Engineer: The site on this gamma-glutamylcyclotransferase mixes charged side chains, aromatic rings and glycine-rich stretches of backbone. How does a 63-residue helical minibinder cover such a surface without stranding polar groups?

The target sequence is: MANTRLLFVYGTLMSTARAAMGTGERARLDGVSRVVGPARVAGHLFDLGAYPGLVVKVAGGGGSGFVDGELRELHDEGAVFSWLDRYEGIDPIAPDDSEYRRELRKAWLTASGTEQHDALMAWVYIYQGPLDSAHLIASGRWPG

The starting binder is: MARPLTKAQLKRAIKKSNRSLEFLEEVIEENPGDPDSDEAKRAVRAYPETAAEIAELEEELNQ

Computed backbone of the complex, before any changes:
Amino acid sequence: MANTRLLFVYGTLMSTARAAMGTGERARLDGVSRVVGPARVAGHLFDLGAYPGLVVKVAGGGGSGFVDGELRELHDEGAVFSWLDRYEGIDPIAPDDSEYRRELRKAWLTASGTEQHDALMAWVYIYQGPLDSAHLIASGRWPG
Amino acid sequence: MARPLTKAQLKRAIKKSNRSLEFLEEVIEENPGDPDSDEAKRAVRAYPETAAEIAELEEELNQ
């Protein structure tokens, strides 16, 4: 079974993120991957207070239906996920109780002047925690 | 323009930041490669920033 080396990031792990949260993880990610380019994934982006979360389905919809971020090509995806899953709070013994889950999703590069028709398969951290205090980021782009 | 975080949001942010602090400790202590590597140096610089963020979040939680 083929695995992709692509990871889609949209929050504290983005190369442009300025938040203090994830500084170490972002720095390590930078050394073990390369930025392929800006991209988008279908979903809805929520402000969770100090960091964002991508949710695939939301009752009533909202926003553009896409989340903006970037694709990275990982040098060794297994090695990266061993610590990145921990940062995202994924408990391998109880994955359904974790704040995020990691799934393969379609991503589209959004490079300037060109949009590809073919989706790329990329790993995405999908938020599965509570939304009762969260605020929709209608633009789909996390400012931090 | 910072929106006040709820107590639940603060607790989750503190948990996530603490995992990051543990990560940094591991990079600094047990980096199997080169302790003078760029990664090790970045971790040493990031540690006090992460610790300060946790302290700020905890202070806000106790308000």

Analyst: Its first helix runs along the target's Tyr87 and Arg28, its second passes target Ala20 and Thr23, and its N-terminal loop reaches target Asp47. All structures and outcomes here are model predictions, so experiments could disagree.

Engineer: Take the best design so far as the reference, initially the starting binder. Is V27I/A46N worth keeping?

Analyst: Yes, predicted binding improves, so it becomes the reference. In the first helix, Val27 only grazes target Arg28, whereas the longer Ile27 rests on target Gly24. Asn46 keeps alanine's contact with target Thr23, and binder Ser20 gains a hydrogen bond to target Gly22's backbone. Either substitution could be responsible.

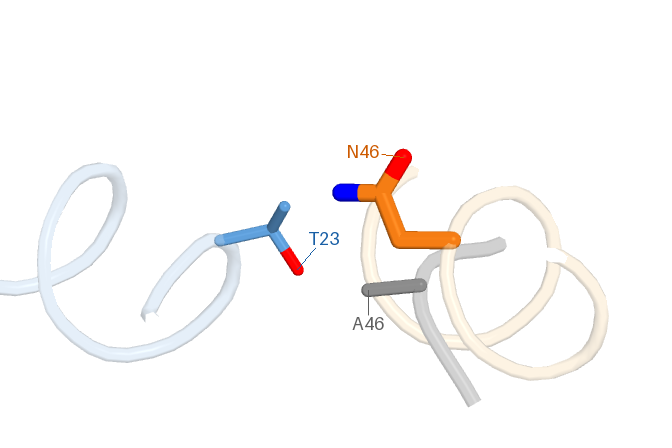
A46N beside target Thr23, with the old side chain gray, the new one orange and target residues blue. In every panel, a dashed line is a polar contact in that particular model; the text goes by what most predictions agree on, which may be fewer bonds.

Engineer: Is R12A/F23Y an upgrade or a downgrade?

Analyst: A large predicted downgrade. In the first helix, Phe23 lies against target Gly24, Glu25, Arg28 and Trp83. Tyrosine hydrogen-bonds to that arginine but leaves the glycine and glutamate, so its hydroxyl may fit poorly. Position 12 is marginal before and after, though it loses a charge.

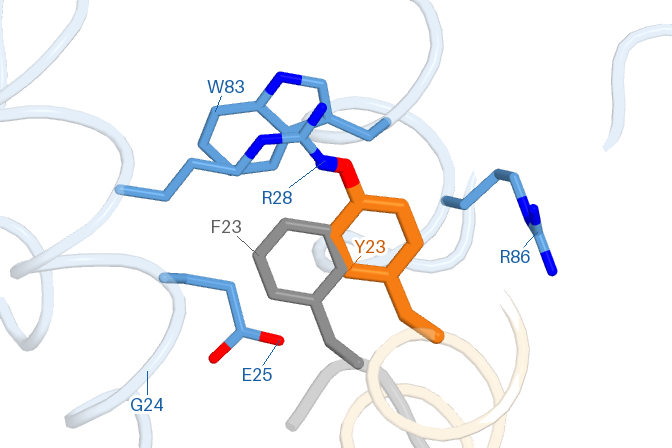
F23Y among target Gly24, Glu25, Arg28 and Trp83.

Engineer: Is K16L/S20K predicted to bind better?

Analyst: No, predicted far worse, with no reliable placement of the binder. Both positions sit mid-interface in the first helix. In the reference, Lys16 forms a salt bridge with target Glu88, and Ser20 hydrogen-bonds to target Gly22 and Glu25.

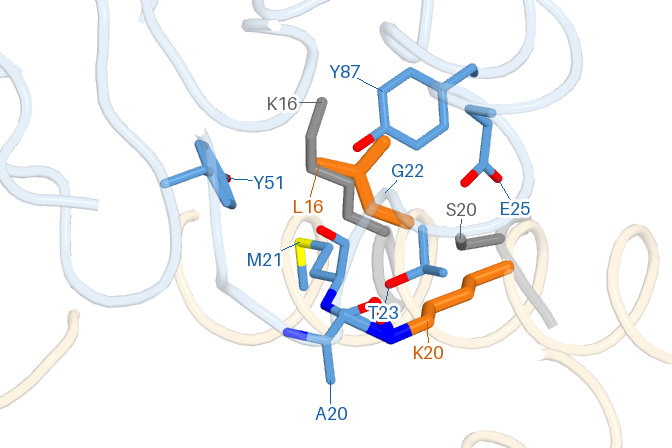
K16L/S20K near target Met21, Glu25 and Tyr87.

Engineer: Against the reference, does M1F/E53L improve binding?

Analyst: Yes, computed binding improves, and both carry forward. Met1 has no stable partner, while Phe1 settles on target Ala50. In the second helix, Leu53 gives up glutamate's hydrogen bond to target Met21's backbone but packs against that residue and target Ala20. Covering these nonpolar patches plausibly helps.

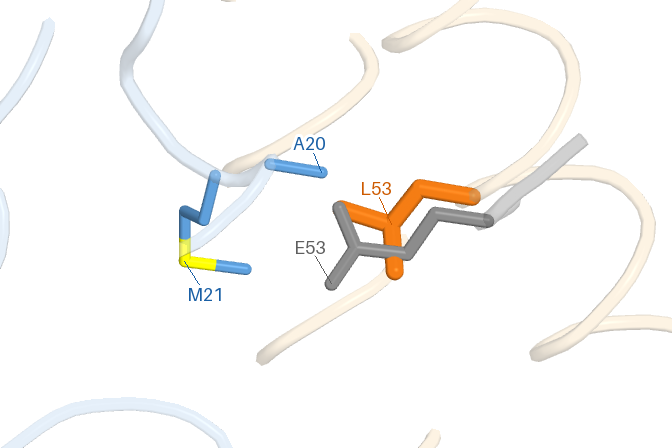
E53L beside target Ala20 and Met21.

Engineer: What does A2G/R3F do to the strength of the complex?

Analyst: It weakens the modelled complex. Phe3 still touches target His135 but cannot replace arginine's salt bridge with target Asp47, a likely cost. Gly2 loses alanine's faint contact with that aspartate and may loosen the loop.

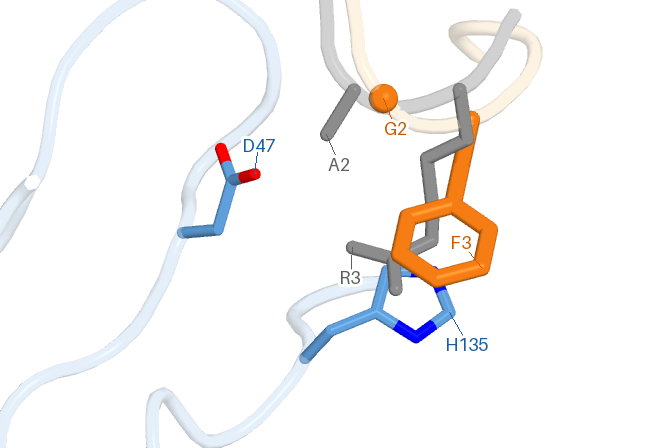
A2G/R3F near target Asp47 and His135.

Engineer: Would T50K/L53F be worth adopting?

Analyst: No, predicted binding declines. Lys50 loses threonine's hydrogen bond to target Thr23, and binder Asn46 leaves that residue too. Phe53 keeps target Ala20 but loses Met21. The larger side chains may seat the second helix less snugly.

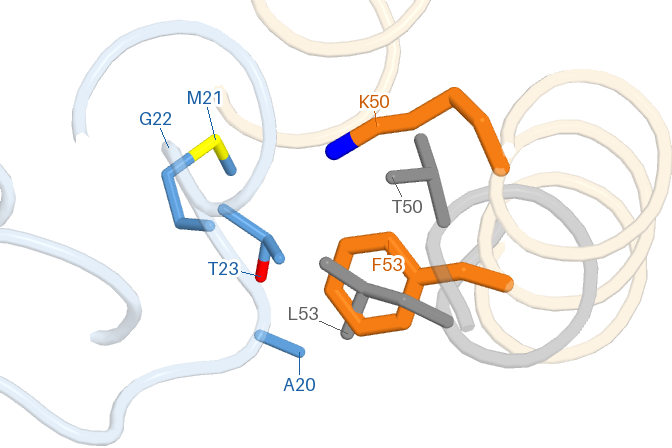
L53F/T50K facing target Ala20, Met21 and Thr23.

Engineer: Is Q9S/E49Q a step up or down?

Analyst: A predicted step down. Early in the first helix, Gln9 packs on target Leu48 and hydrogen-bonds to the backbone there and at target Ser133. The shorter serine hardly reaches either. Gln49 also slackens the second helix's contact with target Ala20. A new salt bridge from binder Arg12 to target Glu99 apparently cannot compensate.

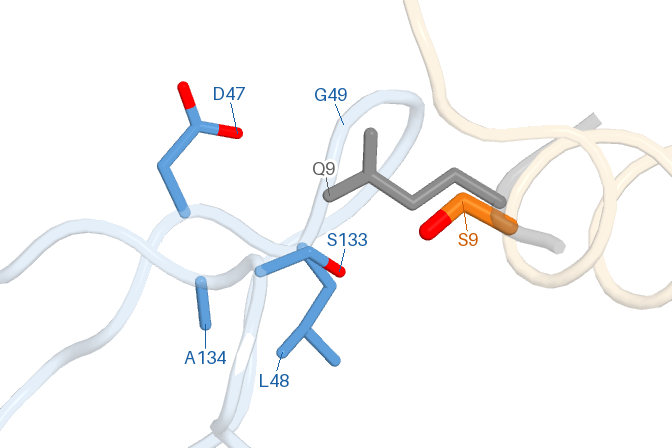
Q9S near target Leu48 and Ser133.

Engineer: Does S20K/L24I make the better binder?

Analyst: No, predicted far worse, again without a dependable binding position. In the reference, Ser20 hydrogen-bonds to target Glu25 and Leu24 merely brushes target Gly24. Both variants containing S20K behave this way, suggesting lysine is too long here despite the nearby acid.

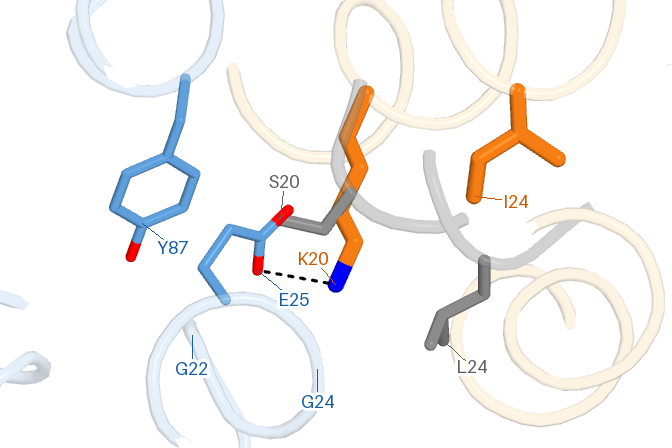
S20K/L24I near target Gly24, Glu25 and Tyr87.

Engineer: Does binding improve with Q9E/S17A?

Analyst: Yes, predicted binding improves, making this the reference. Ala17 packs against target Met21, which serine only skims, and a methyl group suits that nonpolar neighbor. Glu9 stays on target Leu48 without glutamine's backbone hydrogen bonds, so those appear dispensable. Binder Arg3 also gains hydrogen bonds to target Asp47's backbone and His135.

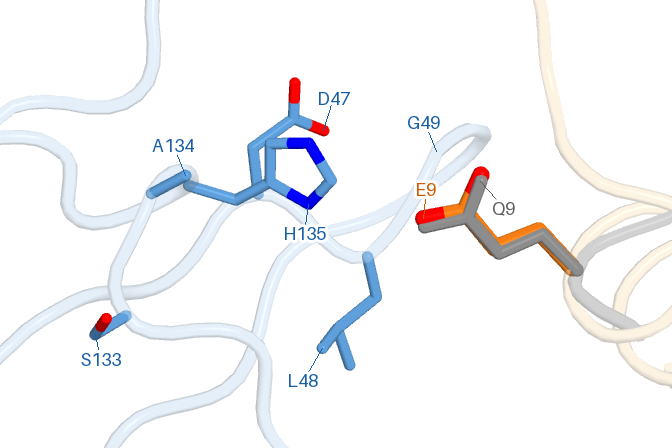
Q9E near target Asp47, Leu48 and His135.

Engineer: How does A17V/F23M affect the complex?

Analyst: It is predicted to weaken it. Val17 still meets target Met21, and Met23 keeps phenylalanine's partners, so those contacts don't explain the decline. Binder Arg3 does lose its backbone hydrogen bond to target Asp47. Branched valine may suit the helix less well, or flexible methionine may pack less firmly than a ring.

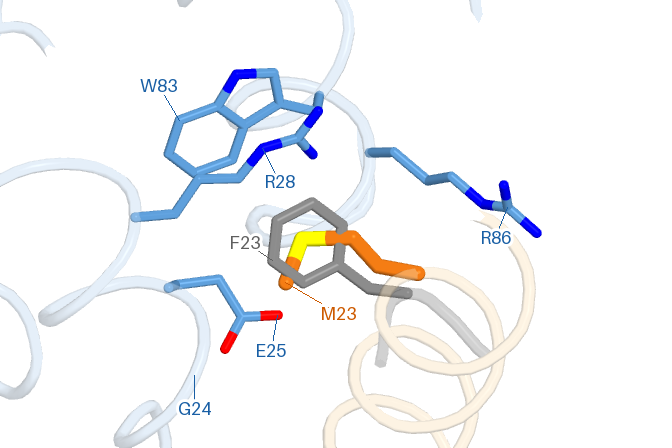
F23M among target Gly24, Glu25, Arg28 and Trp83.

Engineer: Is E9P/F23E worth keeping?

Analyst: No, computed binding declines. Glu23 forms salt bridges with target Arg28 and Arg86 but abandons the ring's packing, including on target Trp83. Pro9 moves from target Leu48 to Ser133 and may strain the helix. The new ion pairs seem insufficient repayment.

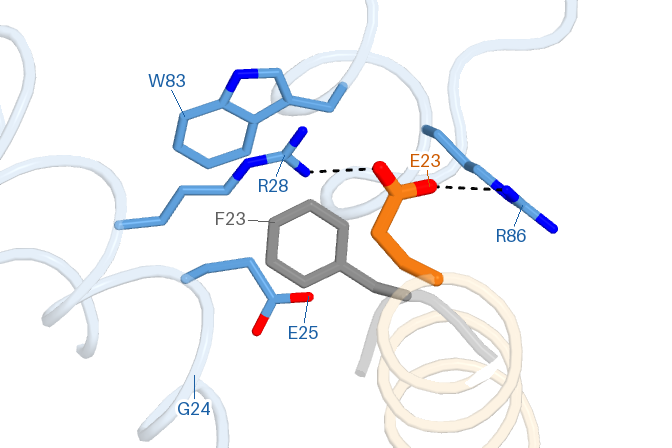
F23E near target Arg28, Trp83 and Arg86.

Engineer: Upgrade or downgrade for L5K/K16L?

Analyst: A predicted downgrade. Leu16 preserves packing on target Met21, Tyr51 and Tyr87, but lacks lysine's bonds to target Glu88 and Tyr87's backbone. Lys5 keeps target Gly49 and adds Ala50, which binder Phe1 loses. The binder still docks with K16L, further implicating S20K in the earlier loss of placement.

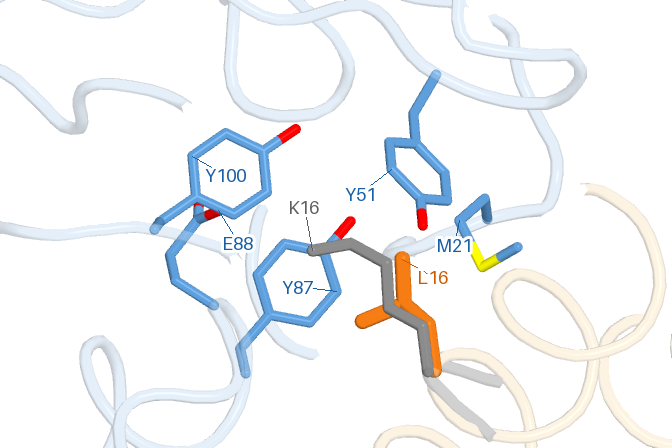
K16L among target Met21, Tyr51, Tyr87 and Glu88.

Engineer: Is F1L/R19Y expected to bind better?

Analyst: No, predicted far worse. From the first helix, Arg19 hydrogen-bonds to the backbone of target Arg86 and Tyr87. Tyrosine retains only packing on that arginine, probably because it cannot mimic guanidinium's spread of donors. Leu1 also lets go of target Ala50.

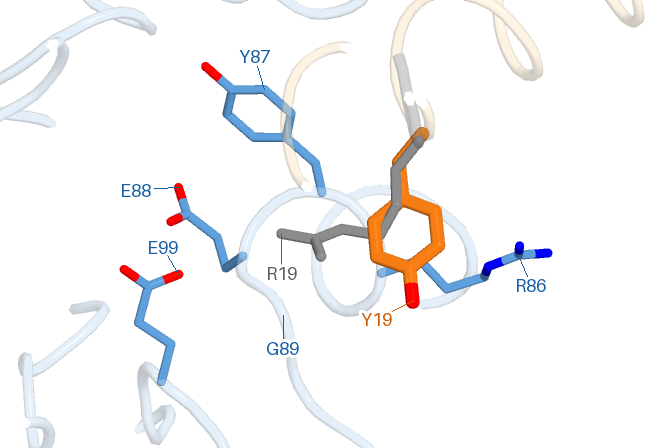
R19Y near target Arg86 and Tyr87.

Engineer: Compared with the reference, does R19L/I27S improve binding?

Analyst: No, modelled binding falls sharply. Leu19 cannot make those backbone hydrogen bonds, Ser27 loses isoleucine's current packing on target Arg28, and binder Phe23 slips off target Gly24 and Glu25. Both Arg19 replacements accompany large declines, pointing to an anchor, though neither comes alone.

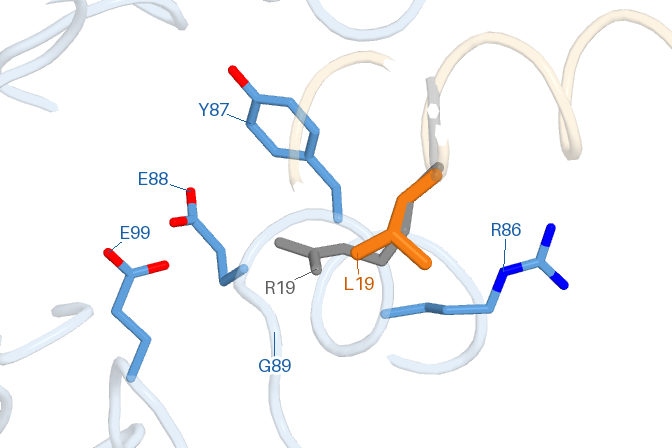
R19L near target Arg86 and Tyr87.

Engineer: What does P32K/E49I do to the complex?

Analyst: It strengthens the predicted complex, and both join the reference. Loop position 32 has no lasting target contact either way. Ile49 keeps target Ala20 but loses glutamate's contact with target Thr23. The contacts don't explain the gain, though a nonpolar side chain may be cheaper to bury against alanine.

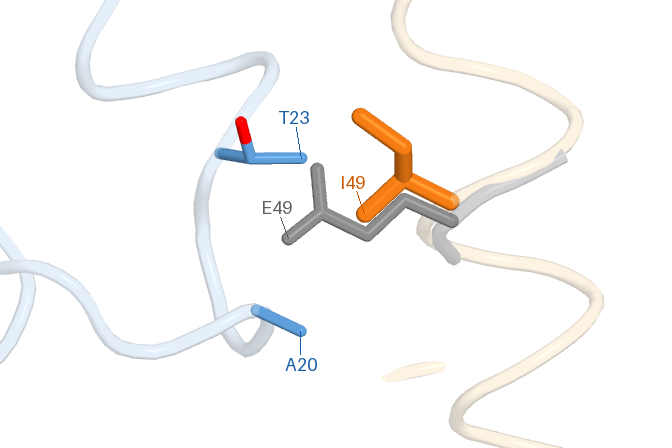
E49I beside target Ala20 and Thr23.

Engineer: Would R12E/E39D be worth adopting?

Analyst: No, predicted binding declines steeply and the binder shifts. In the second helix, the shorter Asp39 loses glutamate's salt bridge with target Arg28, and binder Ile27 and Glu30 also leave that arginine. Glu12 loses arginine's light contacts and may be repelled by target Glu99.

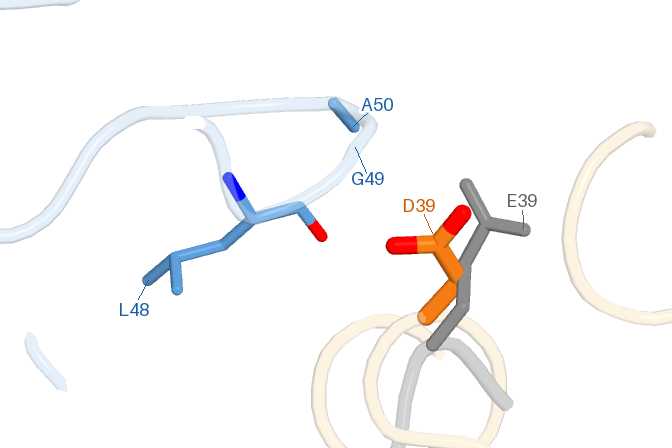
E39D, with the old binder laid onto the new pose, and target Leu48, Gly49 and Ala50 drawn.

Engineer: Which design is best overall?

Analyst: The one carrying M1F/Q9E/S17A/V27I/P32K/A46N/E49I/E53L. It is predicted to bind far better than the start, with a confidently modelled interface.

Its sequence is: FARPLTKAELKRAIKKANRSLEFLEEIIEENKGDPDSDEAKRAVRNYPITAALIAELEEELNQ

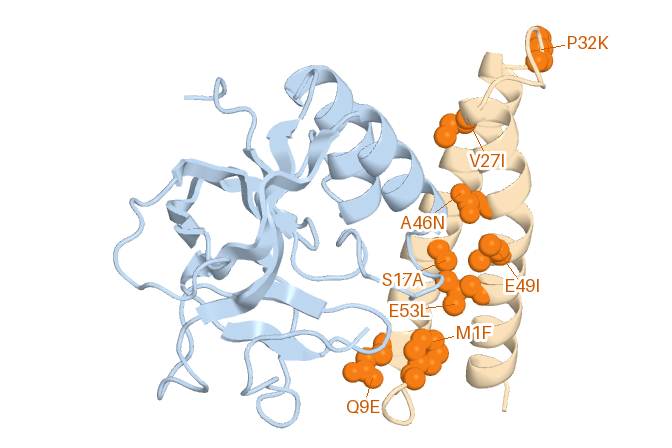
The whole final complex, with the target pale blue, the binder pale orange and side chains that differ from the start as orange spheres.

Engineer: What does this target want from a binder?

Analyst: Paired substitutions leave individual credit uncertain, but the predictions favor a first helix with Lys16 reaching target Glu88, Arg19 bonding to target backbone, a small Ser20, and Phe23 against target Trp83. They also favor binder Arg3 at target Asp47, and binder Glu39 and Ile27 at target Arg28.

Around that core, they favor nonpolar cover: binder Ala17, Ile49 and Leu53 over target Ala20 and Met21, and binder Phe1 on target Ala50. Binder position 9 seems to need enough reach for target Leu48. They disfavor lysine at binder position 20, replacing Arg12 or the charged anchors, extra bulk at 50 and 53, and trading Phe23's packing for polar bonds.